The target is the UPF0125 protein Dda3937_02549.

Target sequence: MPEIRVEVVYALPERQYLRSLTLEEGSTAEQAIQASGLLALRPDIDLGINKIGIFSRPAKLTDVLSDGDRVEIYRPLLADPKELRRQRAERSKNKAR

Starting minibinder sequence: PSHYERLMALLNNAEVIKEHIKENYPDEDPKILERAFEIYLREKDDVIEDIKEELKGMSERVIDLNKSNFAFYLVQYSYEIAKQQ

In silico complex, binder last:
């Protein structure tokens, strides 16, 4: 069976997890994530919730990988967008003073 | 271009961000997606400034590994505001 080399990344600002894998040609993004061992290492990852990408483009778990692909597990938005808008408005008001 | 510069170009590329919104939320009401894109256009400079603050002190390697997270952050921000209408 032909094989491909891929990477799986889960990155937080303070800590980045990178796993390099050899998989069979035809493997999916989900198969790469499962083979990476990251789900066991980071129980906070839930593939039913976390979105994923391939080279900064959104992807589906069922997407078939190519040799050299980087599968990226997105971290969830940790702050409420309404709170972020409020904090930004407060910073702009303080800066104008 | 550096990874920082590539990230800035990505965050400012309205055509690409519009596609990312659609691709991340493929089953969503097109009217919600259109509103999310309008929010992106209106607020992107402010959100990008927040991202730049978080990028301070990151090496180019760390930026490279986080680029997708920041692109998704901008997309998710825009979408969640649109949903909260």
């Amino acid at each position: 069976m032909p094989e491909i080399r891929v990477e799986v990344v889960y990155a937080l600002p303070e800590r980045q997890y990178l796993r390099s894998l050899t998989l069979e040609e035809g493997s999916t993004a989900e198969q790469a994530i499962q083979a990476s061992g990251l789900l066991a290492l980071r129980p906070d990852i839930d593939l039913g919730i976390n979105k994923i990408g391939i080279f900064s483009r959104p992807a589906k778990l069922t997407d078939v990988l190519s040799d050299g692909d980087r599968v990226e597990i997105y971290r969830p938005l940790l702050a409420d967008p309404k709170e972020l808008r409020r904090q930004r408005a407060e910073r702009s008001k303080n800066k104008a003073r | 271009p550096s990874h920082y510069e590539r990230l800035m170009a990505l965050l400012n590329n309205a055509e690409v961000i519009k596609e990312h919104i659609k691709e991340n939320y493929p089953d969503e009401d097109p009217k919600i997606l259109e509103r999310a894109f309008e929010i992106y256009l209106r607020e992107k400079d402010d959100v990008i400034e927040d991202i730049k603050e978080e990028l301070k002190g990151m090496s180019e390697r760390v930026i490279d590994l986080n680029k997708s997270n920041f692109a998704f952050y901008l997309v998710q921000y825009s979408y969640e505001i649109a949903k909260q209408q």

All structures and binding outcomes here were computed rather than measured.

## Trial 1: Glu43 and Asp64

With Glu43 to Met and Asp64 to Gln, the binder was expected to fall short of the starting design, the initial baseline, in binding the target. Glu43 had formed salt bridges with the target's Arg85 and Arg88, and Asp64 with its Arg70. The neutral replacements gave these up, which probably explains the decline.

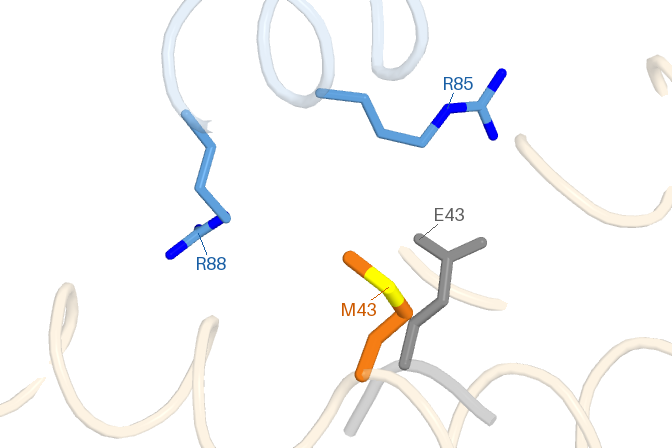
Glu43 to Met beside target Arg85 and Arg88, with the old side chain gray, the new one orange and target residues blue. Dashes in these pictures mark polar contacts in a single prediction; the description keeps to bonds found in a majority of the models.

## Trial 2: Phe72

The Phe72 to Met variant was predicted to bind less tightly than the baseline. The ring had rested against the target's Lys51 and Tyr74, whereas methionine reached only Tyr74. A slim, flexible chain may cover this patch less well.

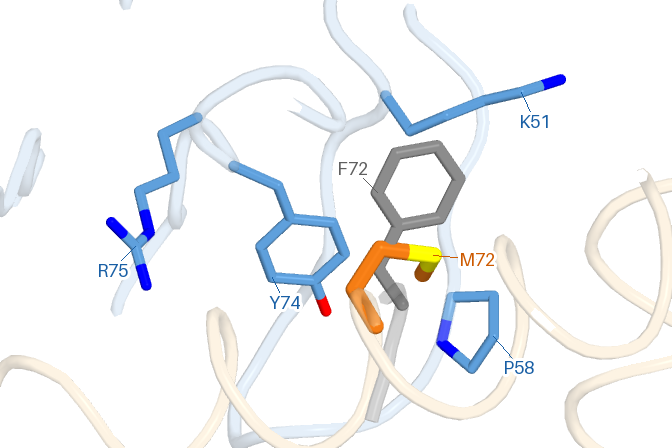
Phe72 to Met, with target Lys51 and Tyr74.

## Trial 3: Ser68 and Tyr77

Changing Ser68 to Leu and Tyr77 to Phe loosened the modelled hold. Both mutations removed hydroxyl groups, and hydrogen bonds vanished between Ser68 and the target's Ser56 and Glu72, and between Tyr77 and its Arg88. Leucine touched more of the target, apparently without making up the loss.

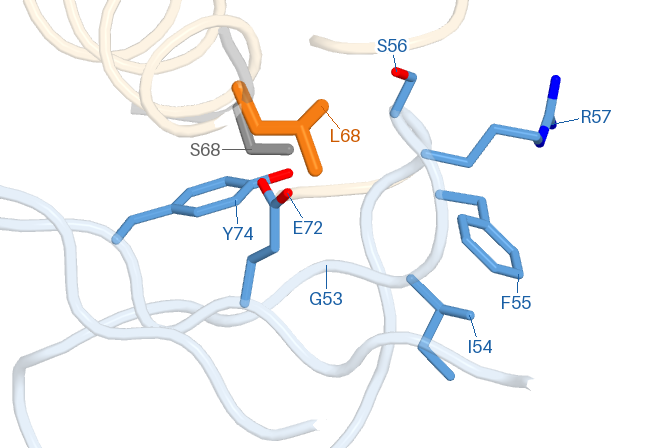
Ser68 to Leu, with target Gly53, Ser56, Glu72 and Tyr74.

## Trial 4: Asp46 and Glu54

Given Asp46 to Glu and Glu54 to Leu, binding was expected to roughly equal that of the baseline, which stayed in place. The longer Glu46 gained a salt bridge to the target's Arg88, while Leu54 lost the bridge to its Arg75. The effects may have cancelled.

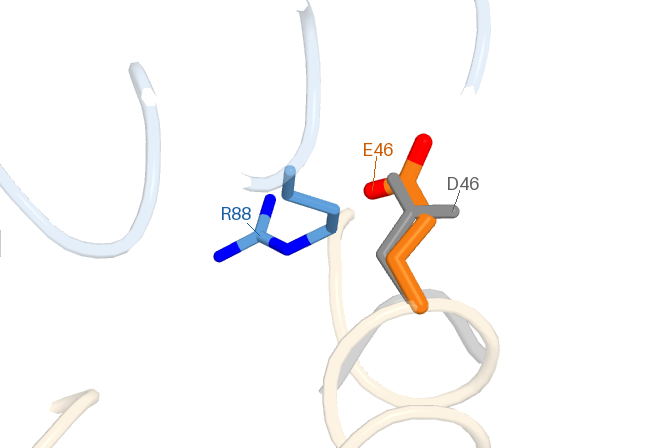
Asp46 to Glu, with target Arg88.

## Trial 5: Ile81

The Ile81 to Lys variant bound less tightly than the baseline in the prediction. Isoleucine had lain against the target's Pro81 and Arg85. Lysine instead put a positive charge near its Arg88, a likely source of repulsion, and the binder's Glu43 lost its bridge to target Arg85.

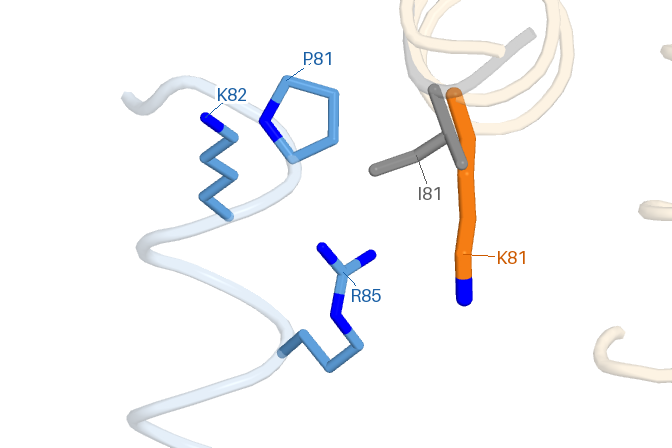
Ile81 to Lys, with target Pro81, Lys82 and Arg85.

## Trial 6: Asp64 and Gln76

The mutations were Asp64 to Glu and Gln76 to Gly, and the predicted hold was looser. Glu64 preserved the salt bridge to target Arg70, but Gly76 lost the hydrogen bond to the backbone of target Leu77. Glycine also tends to destabilize helices, making it the likelier cause, though it was not tested alone.

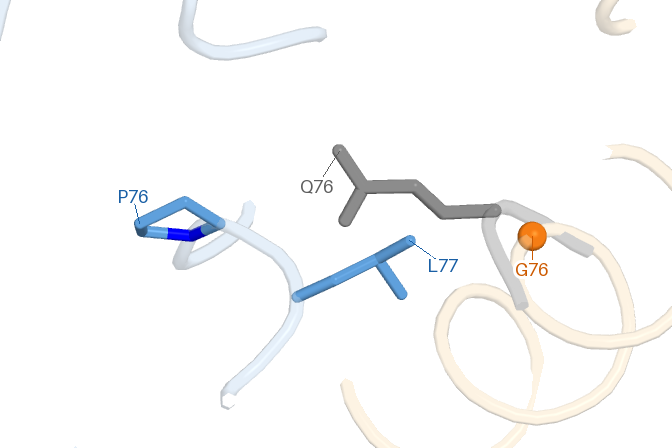
Gln76 to Gly, with target Pro76 and Leu77.

## Trial 7: Tyr73 and Gln76

With Tyr73 to Ile and Gln76 to Lys, expected binding fell below the baseline. Both new residues still touched the target's Leu77, but Ile73 did not reach its Leu84, and Lys76 lacked glutamine's hydrogen bond to the target backbone. Either loss could have mattered.

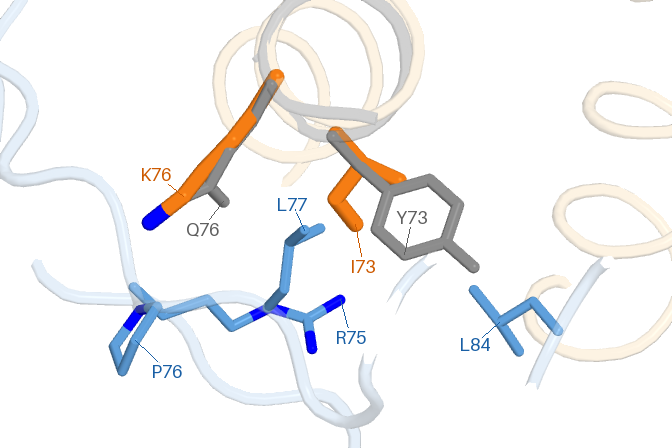
Tyr73 to Ile and Gln76 to Lys, with target Leu77 and Leu84.

## Trial 8: His20 and Glu54

The variant carrying His20 to Ile and Glu54 to Tyr was predicted to bind more weakly than the baseline. Ile20 kept contact with target Pro58 and added its neighbor Arg57. Tyr54 traded the salt bridge with target Arg75 for contact with target Pro13. The added packing may not have compensated for the lost polar and charged groups.

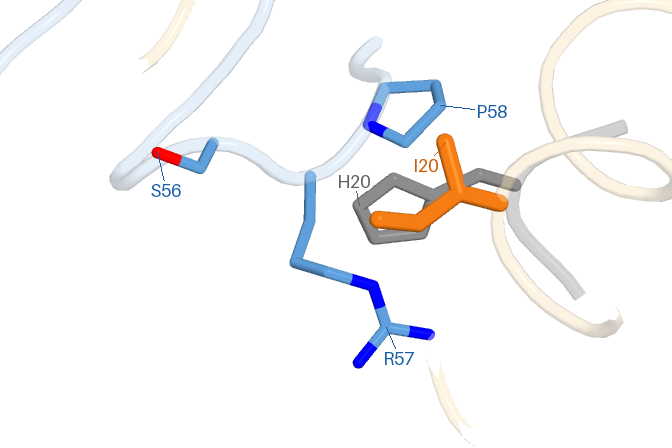
His20 to Ile, with target Ser56, Arg57 and Pro58.

## Trial 9: Asp64 and Phe72

Changing Asp64 to Tyr and Phe72 to Trp weakened the computed hold. The binder could not be placed reliably on the target, so contacts cannot explain this result.

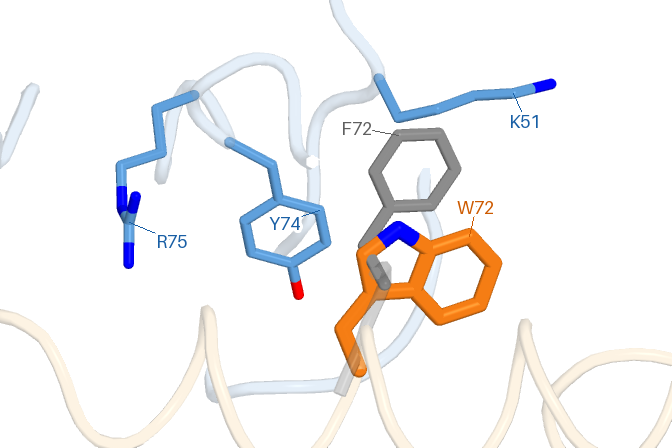
Phe72 to Trp, with target Lys51, Tyr74 and Arg75.

## Trial 10: Glu23 and Phe70

Given Glu23 to Gly and Phe70 to Tyr, the variant was expected to surpass the baseline in binding, and it became the new baseline. Gly23 gave up a salt bridge to target Arg57, and Tyr70 only grazed the target, so the mutated residues' own contacts offer little explanation. Elsewhere, the binder's His20 gained a hydrogen bond to the backbone of target Ser56, and its Ser68 settled against that same residue. Both had also appeared in weaker-ranked variants.

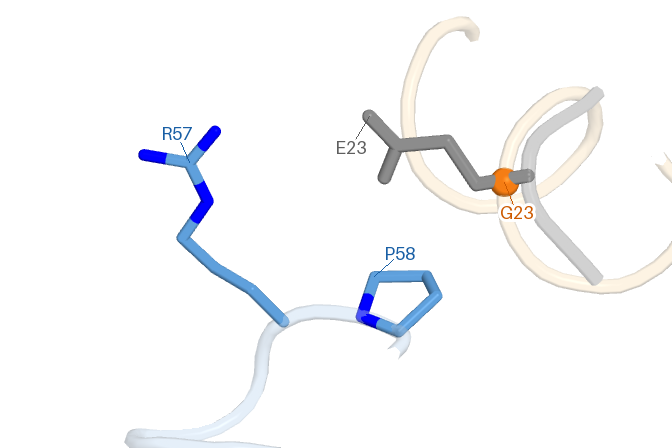
Glu23 to Gly, with target Arg57 and Pro58.

## Trial 11: Leu10

The Leu10 to Phe variant was modelled as binding less tightly than the new baseline. Either side chain merely brushed target Ser56, but the binder's Ser68 lost its hydrogen bond to that residue's backbone. The larger ring may have disturbed the fit indirectly.

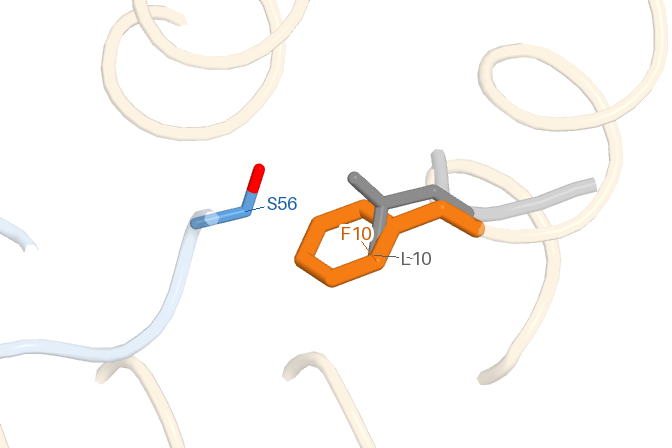
Leu10 to Phe, with target Ser56.

## Trial 12: Leu65 and Tyr77

The mutations were Leu65 to Ser and Tyr77 to Asp, and the predicted hold was far looser. Ser65 lost contact with target Val9. Asp77 formed a salt bridge to the target's Arg88 but surrendered the ring's contacts with its Pro81, Leu84 and Arg85. A new charge pair apparently could not replace nonpolar packing at both sites.

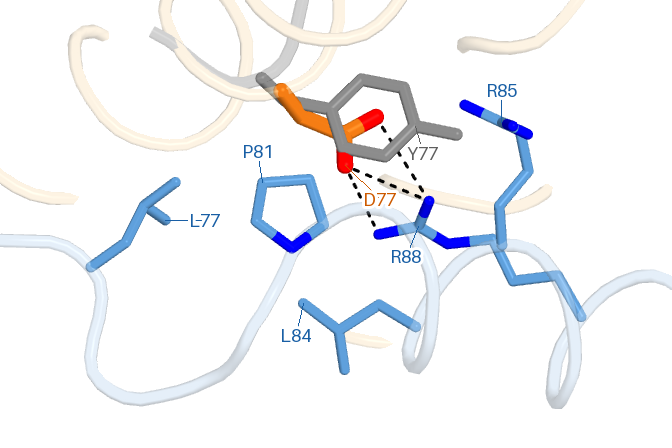
Tyr77 to Asp, with target Pro81, Leu84, Arg85 and Arg88.

## Trial 13: Met58

With Met58 to Val, binding was expected to fall short of the baseline. Methionine had stretched from a binder loop to the target's Pro13. Valine made no lasting contact, probably because it was too short.

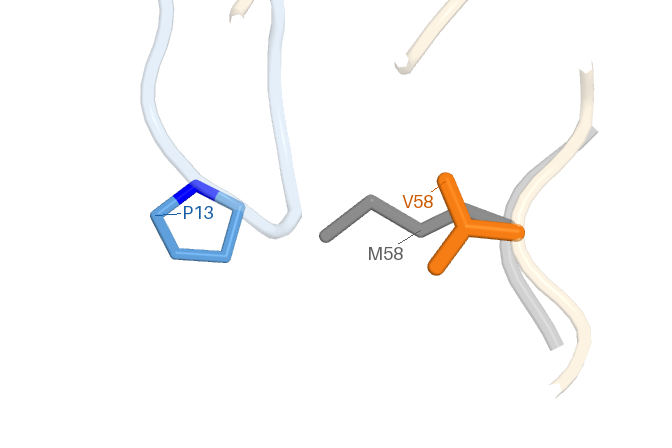
Met58 to Val, with target Pro13.

## Trial 14: Leu65 and Ser68

The variant with Leu65 to Phe and Ser68 to Pro was predicted to bind far less tightly than the baseline. Phe65 added contacts with the target's Leu18 and Arg70, while Pro68 lost the hydrogen bonds to its Ser56 and Glu72. Proline can also distort a helix, so it is the stronger suspect, although the mutations were not separated.

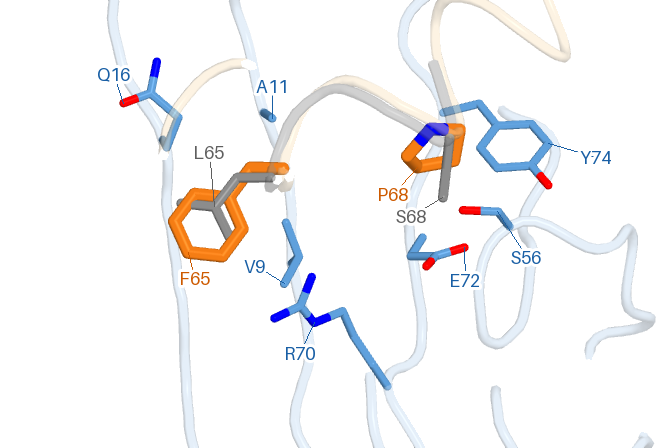
Ser68 to Pro and Leu65 to Phe, with target Val9, Ser56, Arg70 and Glu72.

## Trial 15: Asn24

Changing Asn24 to Phe tightened the modelled hold, and the mutation joined the baseline. Position 24 kept its backbone hydrogen bond to target Lys51 and its contact with target Pro58. The ring also lay against the target's Lys51 and Tyr74, probably extending the nonpolar patch covered by the binder's Phe72.

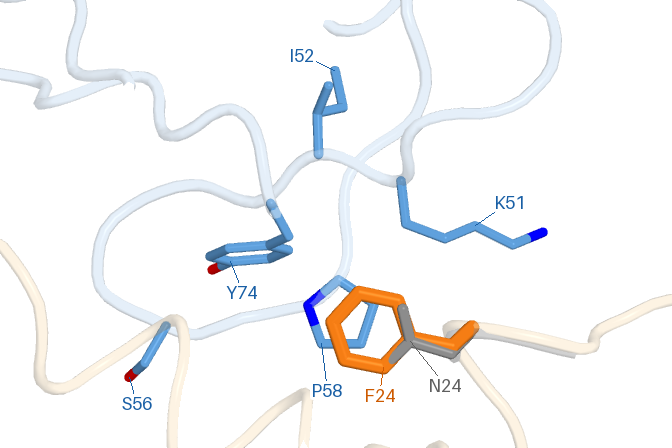
Asn24 to Phe, with target Lys51, Pro58 and Tyr74.

## Trial 16: Asp50 and Asn66

Given Asp50 to Glu and Asn66 to Leu, expected binding exceeded the baseline, and both were carried forward. Glu50 retained salt bridges to the target's Arg88 and Arg91 while also resting against Arg88. Leu66 exchanged a hydrogen bond to the target's Arg75 for contact with its Ala11, Leu12 and Pro13. That nonpolar stretch plausibly suits leucine, but either mutation could account for the gain.

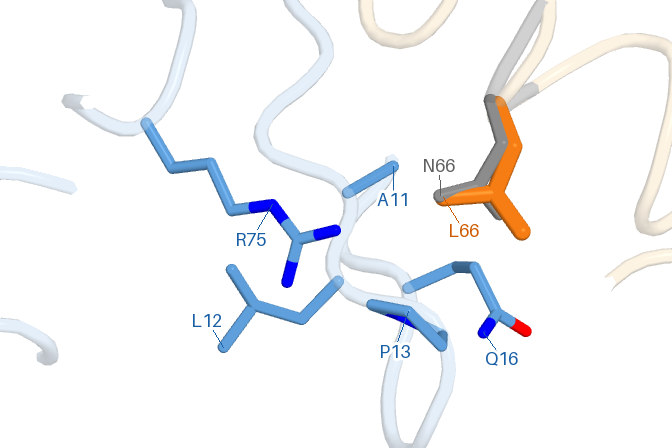
Asn66 to Leu, with target Ala11, Leu12, Pro13 and Arg75.

## Trial 17: Leu66 and Gln76

The variant with Leu66 to Gln and Gln76 to Phe was predicted to bind about as tightly as the baseline and was not kept. Gln66 left target Pro13 but gained a hydrogen bond to the backbone of target Leu12. Phe76 lost the hydrogen bond to target Leu77 but reached target Pro81. These opposite trades may have balanced.

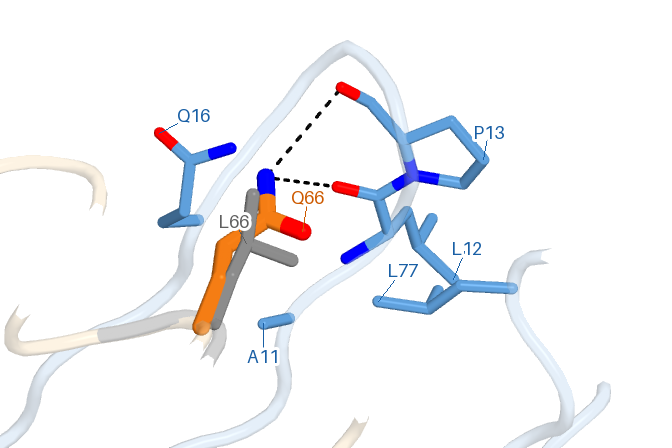
Leu66 to Gln, with target Ala11, Leu12, Pro13 and Gln16.

## What the predictions favor

The best design came from trial 16 and was predicted to bind far better than the start. It carried Glu23 to Gly, Asn24 to Phe, Asp50 to Glu, Asn66 to Leu and Phe70 to Tyr.

Final sequence: PSHYERLMALLNNAEVIKEHIKGFYPDEDPKILERAFEIYLREKDDVIEEIKEELKGMSERVIDLLKSNYAFYLVQYSYEIAKQQ

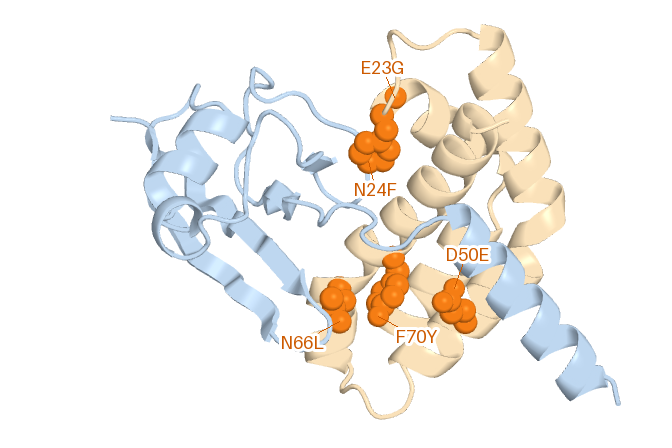
The final complex, with the target pale blue, the binder pale orange and side chains that differ from the start as orange spheres.

The binder's fourth helix carried most of the modelled interface. Along it, the predictions favor nonpolar or aromatic side chains at Leu65, Phe72, Tyr73, Tyr77 and Ile81, supported from outside the helix by Phe24 and the long Met58. They also favor a small hydrogen-bonding residue at 68, facing the target's Ser56 and Glu72. Binder positions 66 and 76 allow some choice, with leucine and glutamine faring about as well as glutamine and phenylalanine.

Around this core, the predictions favor acidic residues at binder positions 43, 50 and 64, opposite the target's Arg85, Arg88, Arg91 and Arg70. They disfavor a positive charge at 81, extra bulk at 10, small polar replacements at 65 and 77, proline at 68 and glycine at 76, though many of these preferences rest on paired mutations.